The target was an EthD domain-containing protein from Chloroflexota.

Target sequence: MIRVIVAYPHESGKKFDWDYYLNTHGPLVNQHLGNRGLVKIEVDKGISAADPSQAAPFVAIAYLTFNTVEEVHKGFKAAGREIMGDIPNFTDIKPTISISEIV

Starting nanobody, numbered sequentially along its chain: EVQLQASGGGFVQPGGSLRLSCAASGSPISRIAVGWFRQAPGKEREFVSAISGGGRNISYYADSVKGRFTISRDNSKNTVYLQMNSLRAEDTATYYCAPPFVVTLRGGYDYWGQGTQVTVSS

Predicted starting complex, target first:
């Protein structure tokens, strides 16, 4: 199994519109990837760093699970422009993207 | 916290129609996106359709159902509907409604519920 992390680093002065993210961007991602190998999406909202007095290192982290890395690459080639092009509608944070094998 | 319950499945002949309902409790349906997903035996769960939340009223469809299925929202009944026309054998599945993003404090199958069975057969 393959996990893709799309993480939005916490940056002072940057915006993150949770309503748009969950309720408009989410359906868009599902439309493009939901039949292209995507098994599930999970999203976490940052609470804090390990020290609870410190801001979380990430505002949001999305976890996209795929069966194979080939499906990830095909999905990004087919839909990456549309999905990434929607990001300015909810945040001015540049996401960090990582592709990993689940061991 | 919103709870979503799918209903309205049944047995139908090819070319027939059904309307599925996704009833919400605990929060207004107008504030959240609602997605329809389906799973046939031995297959992965797949996306069918979604409607945006927050007053944007954008509808999304998988290519396999576009032109045959219509998603809609009735805020007065706190319900999202999936009108399924021109049904085919390959539409046979258990249908689920859920938010398109599963926000994980308790992720996984708990958000999917029991679903509603649609069987398209002669």
């Amino acid at each position: 199994m393959i996990r893709v992390i799309v993480a939005y680093p916490h940056e002072s002065g940057k915006k993150f519109d949770w309503d748009y993210y969950l309720n408009t961007h989410g359906p868009l991602v599902n439309q493009h990837l939901g039949n292209r190998g995507l098994v599930k999406i999970e999203v976490d909202k940052g609470i804090s760093a390990a020290d609870p007095s410190q801001a979380a290192p990430f505002v949001a982290i999305a976890y996209l699970t795929f069966n194979t890395v080939e499906e990830v690459h095909k999905g990004f080639k087919a839909a990456g422009r549309e999905i990434m092009g929607d990001i300015p509608n909810f945040t001015d944070i540049k996401p960090t993207i990582s592709i990993s094998e689940i061991v | 916290e919103v709870q979503l319950q799918a209903s309205g499945g049944g047995f139908v002949q090819p070319g027939g129609s059904l309307r599925l309902s996704c009833a919400a409790s605990g929060s207004p349906i107008s504030r959240i996106a609602v997605g329809w997903f389906r799973q046939a035996p031995g297959k992965e769960r797949e996306f069918v359709s979604a409607i945006s939340g927050g007053g944007r009223n954008i509808s999304y469809y998988a290519d396999s159902v576009k032109g045959r299925f219509t998603i809609s929202r009735d805020n007065s009944k706190n319900t999202v509907y999936l009108q399924m026309n021109s049904l085919r054998a390959e539409d046979t599945a258990t249908y689920y409604c859920a938010p398109p993003f599963v926000v994980t404090l308790r992720g996984g199958y708990d958000y999917w519920g029991q679903g509603t069975q649609v069987t398209v057969s002669s």

All structures and binding outcomes described here were predicted by computation, and none was measured.

The substitution of glycine 53 to phenylalanine, in the binder's CDR2, was evaluated for its effect on binding, and the prediction was strongly unfavorable. Gly53 had formed a main-chain hydrogen bond with the backbone of target Asn23, whereas the mutant could not be placed reliably on the target. So close an approach probably left no room for an aromatic ring. The starting design remained the template, the best design so far and the basis of the next mutant.

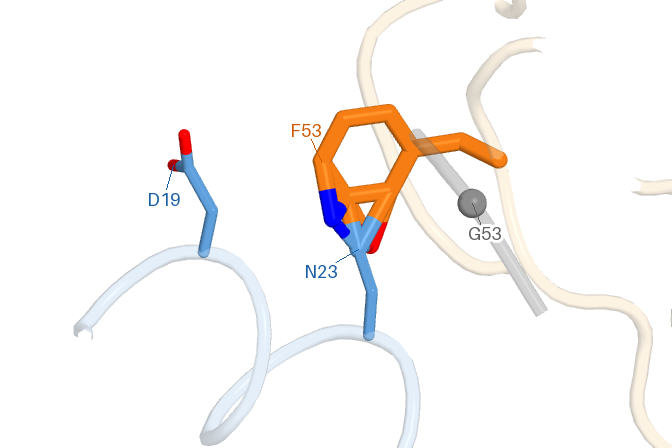
Glycine 53 to phenylalanine beside target Asp19 and Asn23, with the old residue in gray, the new in orange and the target's residues in blue. Dashes in these pictures mark polar contacts in a single prediction; only those that persist from model to model count as bonds in the text.

Relative to the template, arginine 56 to asparagine in CDR2 was predicted to disfavor complex formation. Arg56 had made a salt bridge with target Asp19 and rested against target Tyr20 and Thr24. Asparagine, shorter and uncharged, kept no lasting contact, which suggested that reach, positive charge or both mattered here. Arginine was retained.

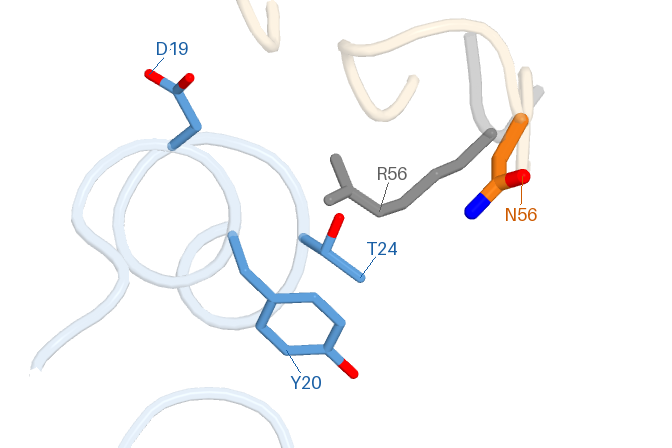
Arginine 56 to asparagine, with target Asp19, Tyr20 and Thr24.

Changing phenylalanine 101 to valine in CDR3 was expected to raise affinity. The ring had lain against target Tyr21, Leu22, Gly26, Ile41 and Val43, a largely hydrophobic patch spanning a helix and a strand. Valine kept all of these but Tyr21, and the neighboring binder residue, Val102, gained a backbone hydrogen bond with target Ile41. The smaller, β-branched side chain may have helped the loop pair with the target strand. This mutant became the template.

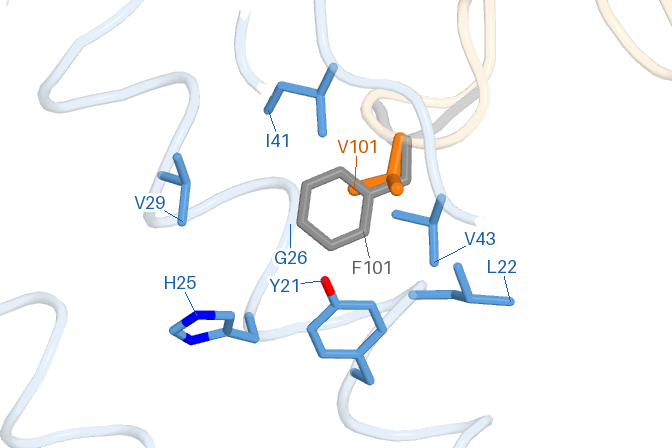
Phenylalanine 101 to valine, with target residues including Tyr21, Leu22, Gly26, Ile41 and Val43.

Alanine 33 to glutamine, in CDR1, gave a mutant predicted to bind far more poorly than the template. Ala33 had fitted against target Asn23 and Pro27 while its backbone hydrogen-bonded to Asn23. With glutamine no dependable binding mode emerged, perhaps because the longer side chain could not fit against the helix, and the substitution was dropped.

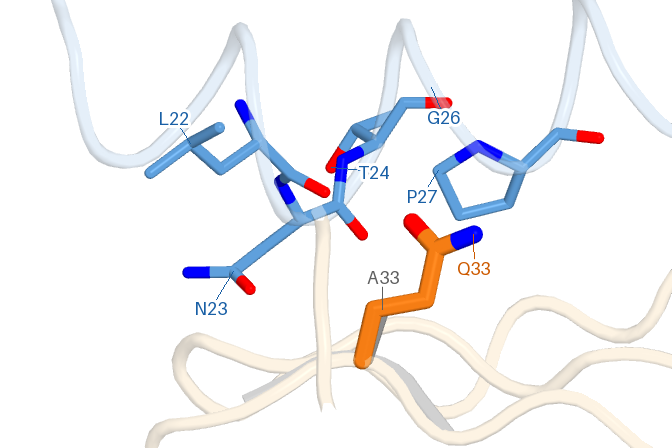
Alanine 33 to glutamine, laid onto the earlier design's pose, with target residues including Asn23 and Pro27.

For serine 52 to asparagine in CDR2, the computed effect on binding was unfavorable. Ser52 had only grazed target Asn23 and Thr24. Asparagine formed a hydrogen bond to Thr24, but binder Arg56 lost its packing against target Tyr20. The new bond thus appeared to come at the expense of a neighbor's fit, and serine was kept.

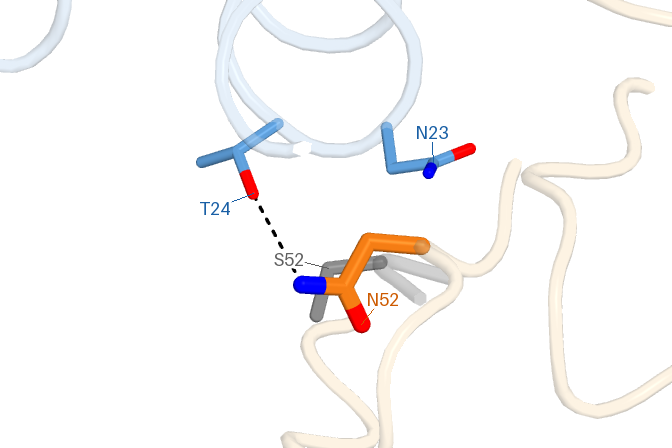
Serine 52 to asparagine, with target Asn23 and Thr24.

Compared with the template, alanine 33 to asparagine in CDR1 was predicted to disfavor complex formation severely. Alanine's close fit against target Asn23 and Pro27 again gave way to an uncertain placement of the binder. Since asparagine is shorter than glutamine, even a modest polar side chain seemed too much for this site, and alanine stayed.

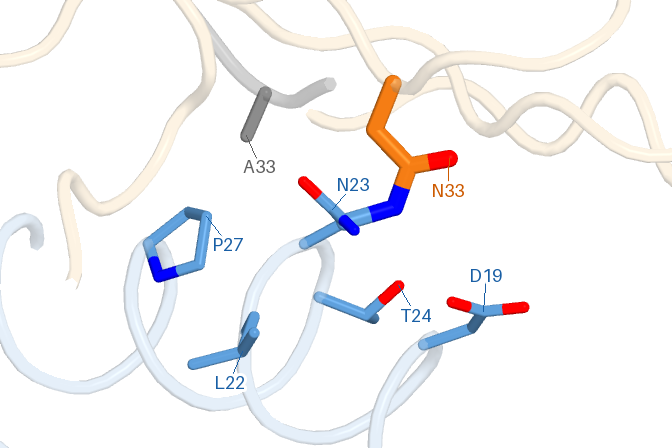
Alanine 33 to asparagine, with target residues including Asn23, Thr24 and Pro27.

Isoleucine 32 to asparagine in CDR1, together with valine 101 to lysine in CDR3, was expected to lower affinity greatly. Ile32 had made only marginal contact with target Asn23, while Val101 had covered the hydrophobic patch around target Leu22, Ile41 and Val43. The mutant yielded no trustworthy complex and was discarded. Burying a charge in that patch was a plausible cause, but the loss of isoleucine might also have unsettled CDR1.

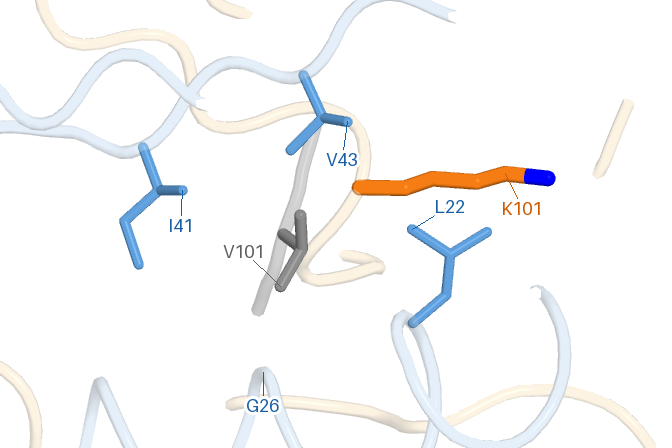
Valine 101 to lysine, laid onto the earlier design's pose, with target Leu22, Gly26, Ile41 and Val43.

Threonine 104 to glycine in CDR3 produced a better predicted binder than the template. The hydrogen bond from Thr104 to target Glu42 was replaced by one between the backbones of Gly104 and target Val43. Glycine adopts conformations that are difficult for threonine, and this freedom may have extended the pairing of CDR3 with the target strand. The substitution was carried forward with Val101.

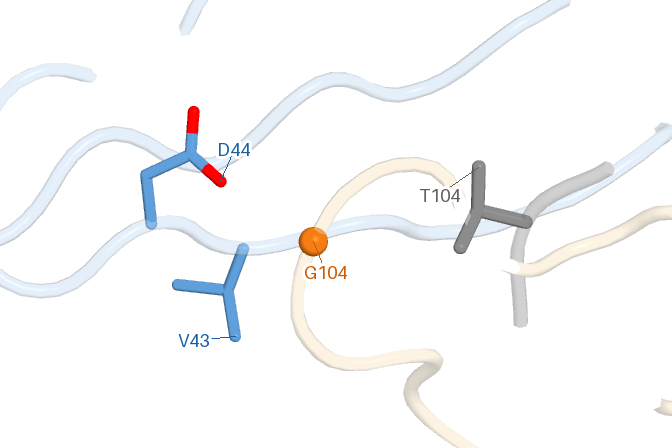
Threonine 104 to glycine, with the old binder laid onto the new pose, near target Val43 and Asp44.

When glycine 107 to asparagine in CDR3 was evaluated, the prediction was neutral. Both residues merely brushed target Glu42. Elsewhere, binder Arg31 lost its backbone hydrogen bond to target Asn23, and binder Ala33 lost its packing on the same residue. The contacts did not explain why these losses carried no evident cost. The template was unchanged.

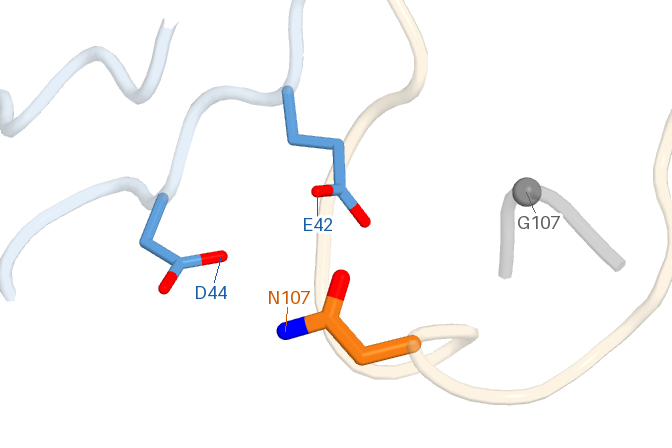
Glycine 107 to asparagine, with the old binder laid onto the new pose, near target Glu42 and Asp44.

Glycine 54 to threonine in CDR2 and proline 100 to isoleucine in CDR3 together strongly disfavored the modelled complex. Position 54 stayed peripheral, keeping a faint contact with target Asp19 but not Asn23. Pro100 had rested on target Pro27 and made a backbone hydrogen bond to target Asn30; isoleucine touched both, along with target Gly26, but lacked that bond. Binder Val101 also lost contact with Gly26, and binder Arg31 lost its bond to Asn23. Proline's rigidity may have held CDR3 in register, although neither substitution was tested alone. Neither was kept.

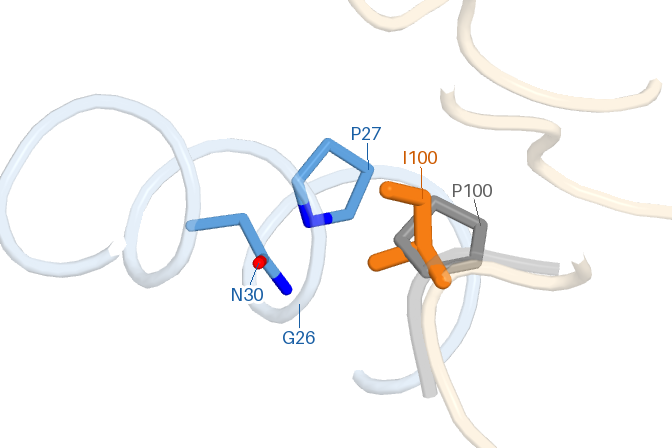
Proline 100 to isoleucine, with target Gly26, Pro27 and Asn30.

Arginine 106 to threonine in CDR3 was expected to leave affinity essentially intact. Arg106 had scarcely reached target Glu42, and threonine made no persistent contact. An arginine merely near an acidic residue apparently contributed little, unlike the salt-bridged binder Arg56. The substitution was not adopted.

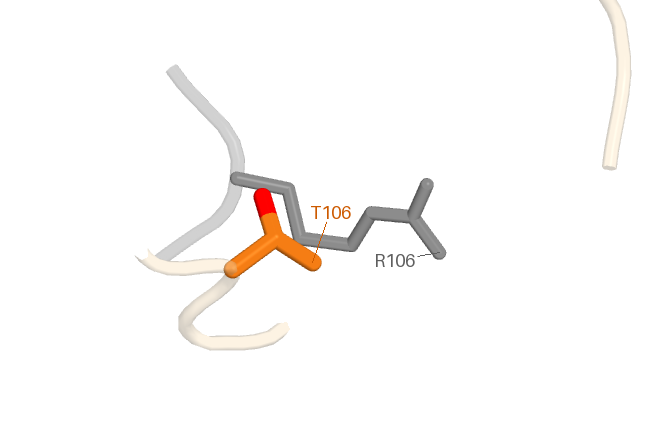
Arginine 106 to threonine, with no target residue close enough to be drawn.

Valine 101 to tryptophan with valine 103 to glutamate, both in CDR3, gave a far poorer predicted binder. Tryptophan lay against target Leu22 and hydrogen-bonded to its backbone, but gave up target Gly26, Ile41 and Val43. Glu103 lost valine's packing on Leu22 and only skimmed Val43. New contacts of binder Arg56 with target Thr24 and binder Pro100 with Gly26 did not compensate, and binder Phe47 lost a backbone bond with target Gly34. Excess bulk, a charge beside the hydrophobic patch, or both could have been responsible. The valines were retained.

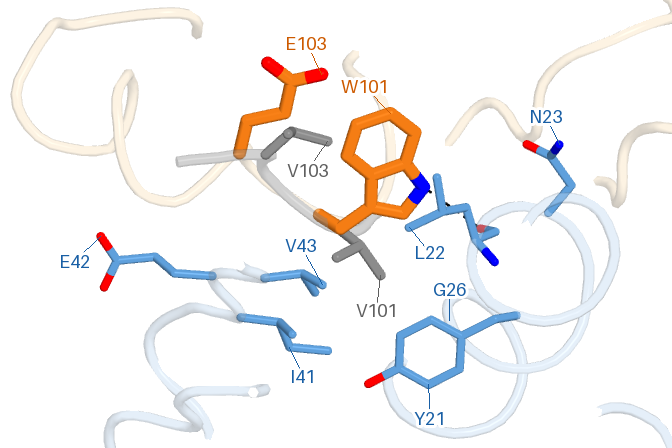
Valine 101 to tryptophan and valine 103 to glutamate, with target residues including Leu22, Gly26, Ile41 and Val43.

Arginine 56 to glycine in CDR2 was evaluated with valine 101 to phenylalanine in CDR3, and the predicted effect was highly unfavorable. Glycine forfeited the salt bridge to target Asp19 and the contact with target Tyr20. Phenylalanine regained target Tyr21, while the bond between binder Phe47 and target Gly34 disappeared. The result agreed with the earlier single mutants at both positions, though the cost could not be apportioned. The template stood.

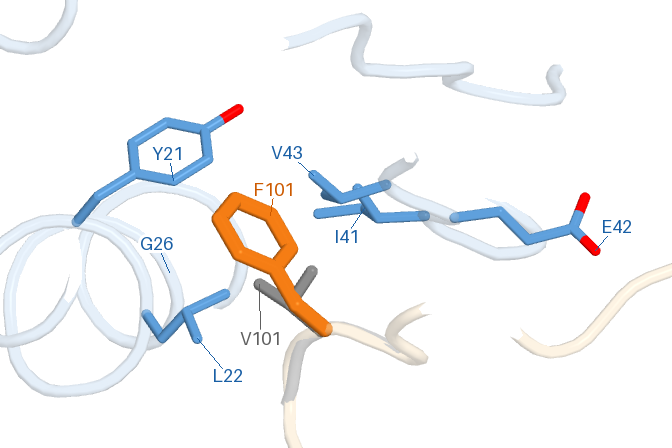
Valine 101 to phenylalanine, with target residues including Tyr21, Leu22, Ile41 and Val43.

Relative to the template, arginine 31 to leucine in CDR1 with alanine 50 to valine in CDR2 was predicted to disfavor complex formation. Leu31 preserved the backbone bond to target Asn23, Val50 packed against target Pro27 where alanine had hardly reached, and binder Arg56 gained contact with target Thr24. However, the binder's framework lost the packing of Phe37 on target Asn30, along with the hydrogen bonds of Phe47 and Tyr60 to the backbones of target Gly34 and Thr24, respectively. Added bulk at position 50 may have displaced the framework, but this effect was not isolated. The pair was set aside.

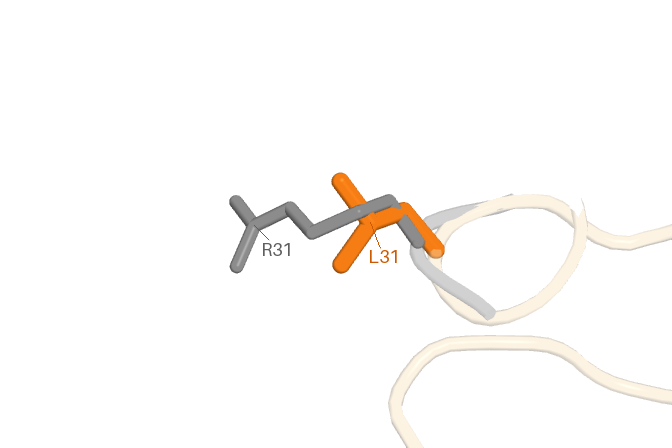
Arginine 31 to leucine, with no target residue near enough to be shown.

Arginine 31 to lysine in CDR1 with valine 102 to methionine in CDR3 was expected to raise affinity. Lys31 maintained the backbone bond to target Asn23. Met102 kept valine's main-chain bonds with target Ile41 and Val43 and added packing against target Lys40 and Glu42, whose aliphatic stems could suit a long, flexible, nonpolar side chain. Binder Arg56 gained contact with target Thr24, and binder Phe47 lost its bond with target Gly34. The added packing offered a possible explanation, but neither substitution could be credited alone. Both entered the template.

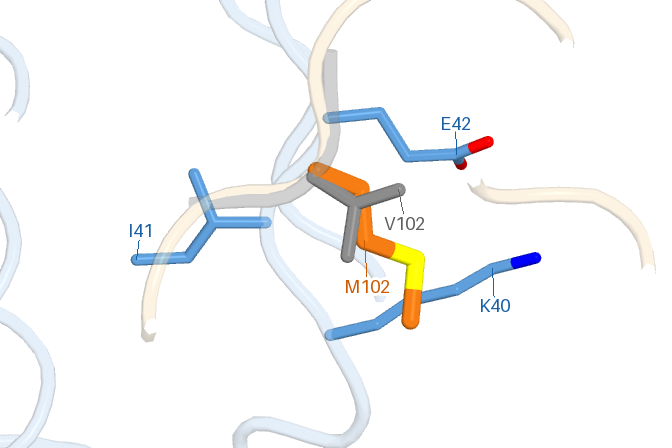
Valine 102 to methionine, with target Lys40, Ile41 and Glu42.

Serine 52 to alanine in CDR2 gave a mutant predicted to be on par with the template. Alanine, like serine, made only glancing contact with target Asn23 and Thr24. Taken with the asparagine mutant, this suggested that small size mattered more here than the hydroxyl group. Serine remained.

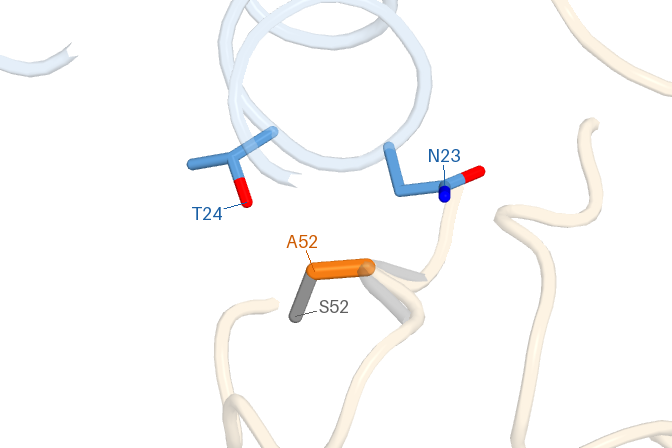
Serine 52 to alanine, with target Asn23 and Thr24.

The best design overall combined arginine 31 to lysine, phenylalanine 101 to valine, valine 102 to methionine and threonine 104 to glycine. It was predicted to bind far better than the starting nanobody, and its interface was modelled with confidence.

Final sequence: EVQLQASGGGFVQPGGSLRLSCAASGSPISKIAVGWFRQAPGKEREFVSAISGGGRNISYYADSVKGRFTISRDNSKNTVYLQMNSLRAEDTATYYCAPPVMVGLRGGYDYWGQGTQVTVSS

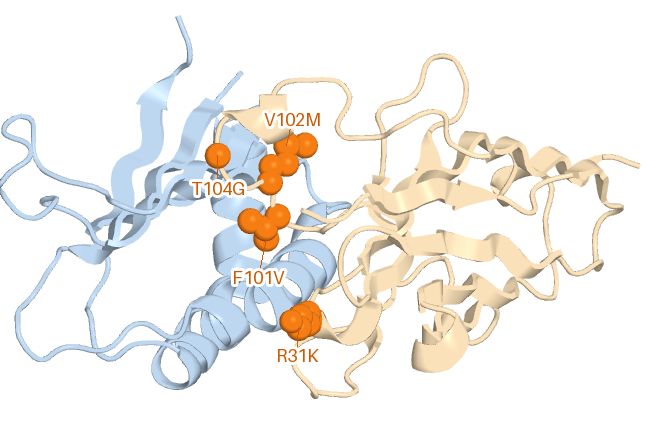
The whole final complex, with the target in pale blue, the binder in pale orange and the side chains that differ from the start as orange spheres.

The predictions favored a binder that fitted closely against the target helix around Asn23 and Pro27 while pairing its CDR3 backbone with the target strand at Ile41 and Val43. Along the helix, they favored small binder residues at Ala33 and Gly53, a small neighbor at position 52, and the long, cationic Arg56 opposite target Asp19, supported by binder Pro100 and the framework aromatics Phe47, Tyr60 and Tyr61. In CDR3, the preferred design placed compact hydrophobic residues at 101 and 103, methionine at 102 and glycine at 104, whereas the substitutions tried at 106 and 107 made little difference. The predictions argued against enlarging binder positions 33, 52 or 53 and against removing Arg56. Less certainly, because these changes came in pairs, they also argued against replacing Pro100, enlarging Ala50, or bringing tryptophan or a charge to the target's hydrophobic patch.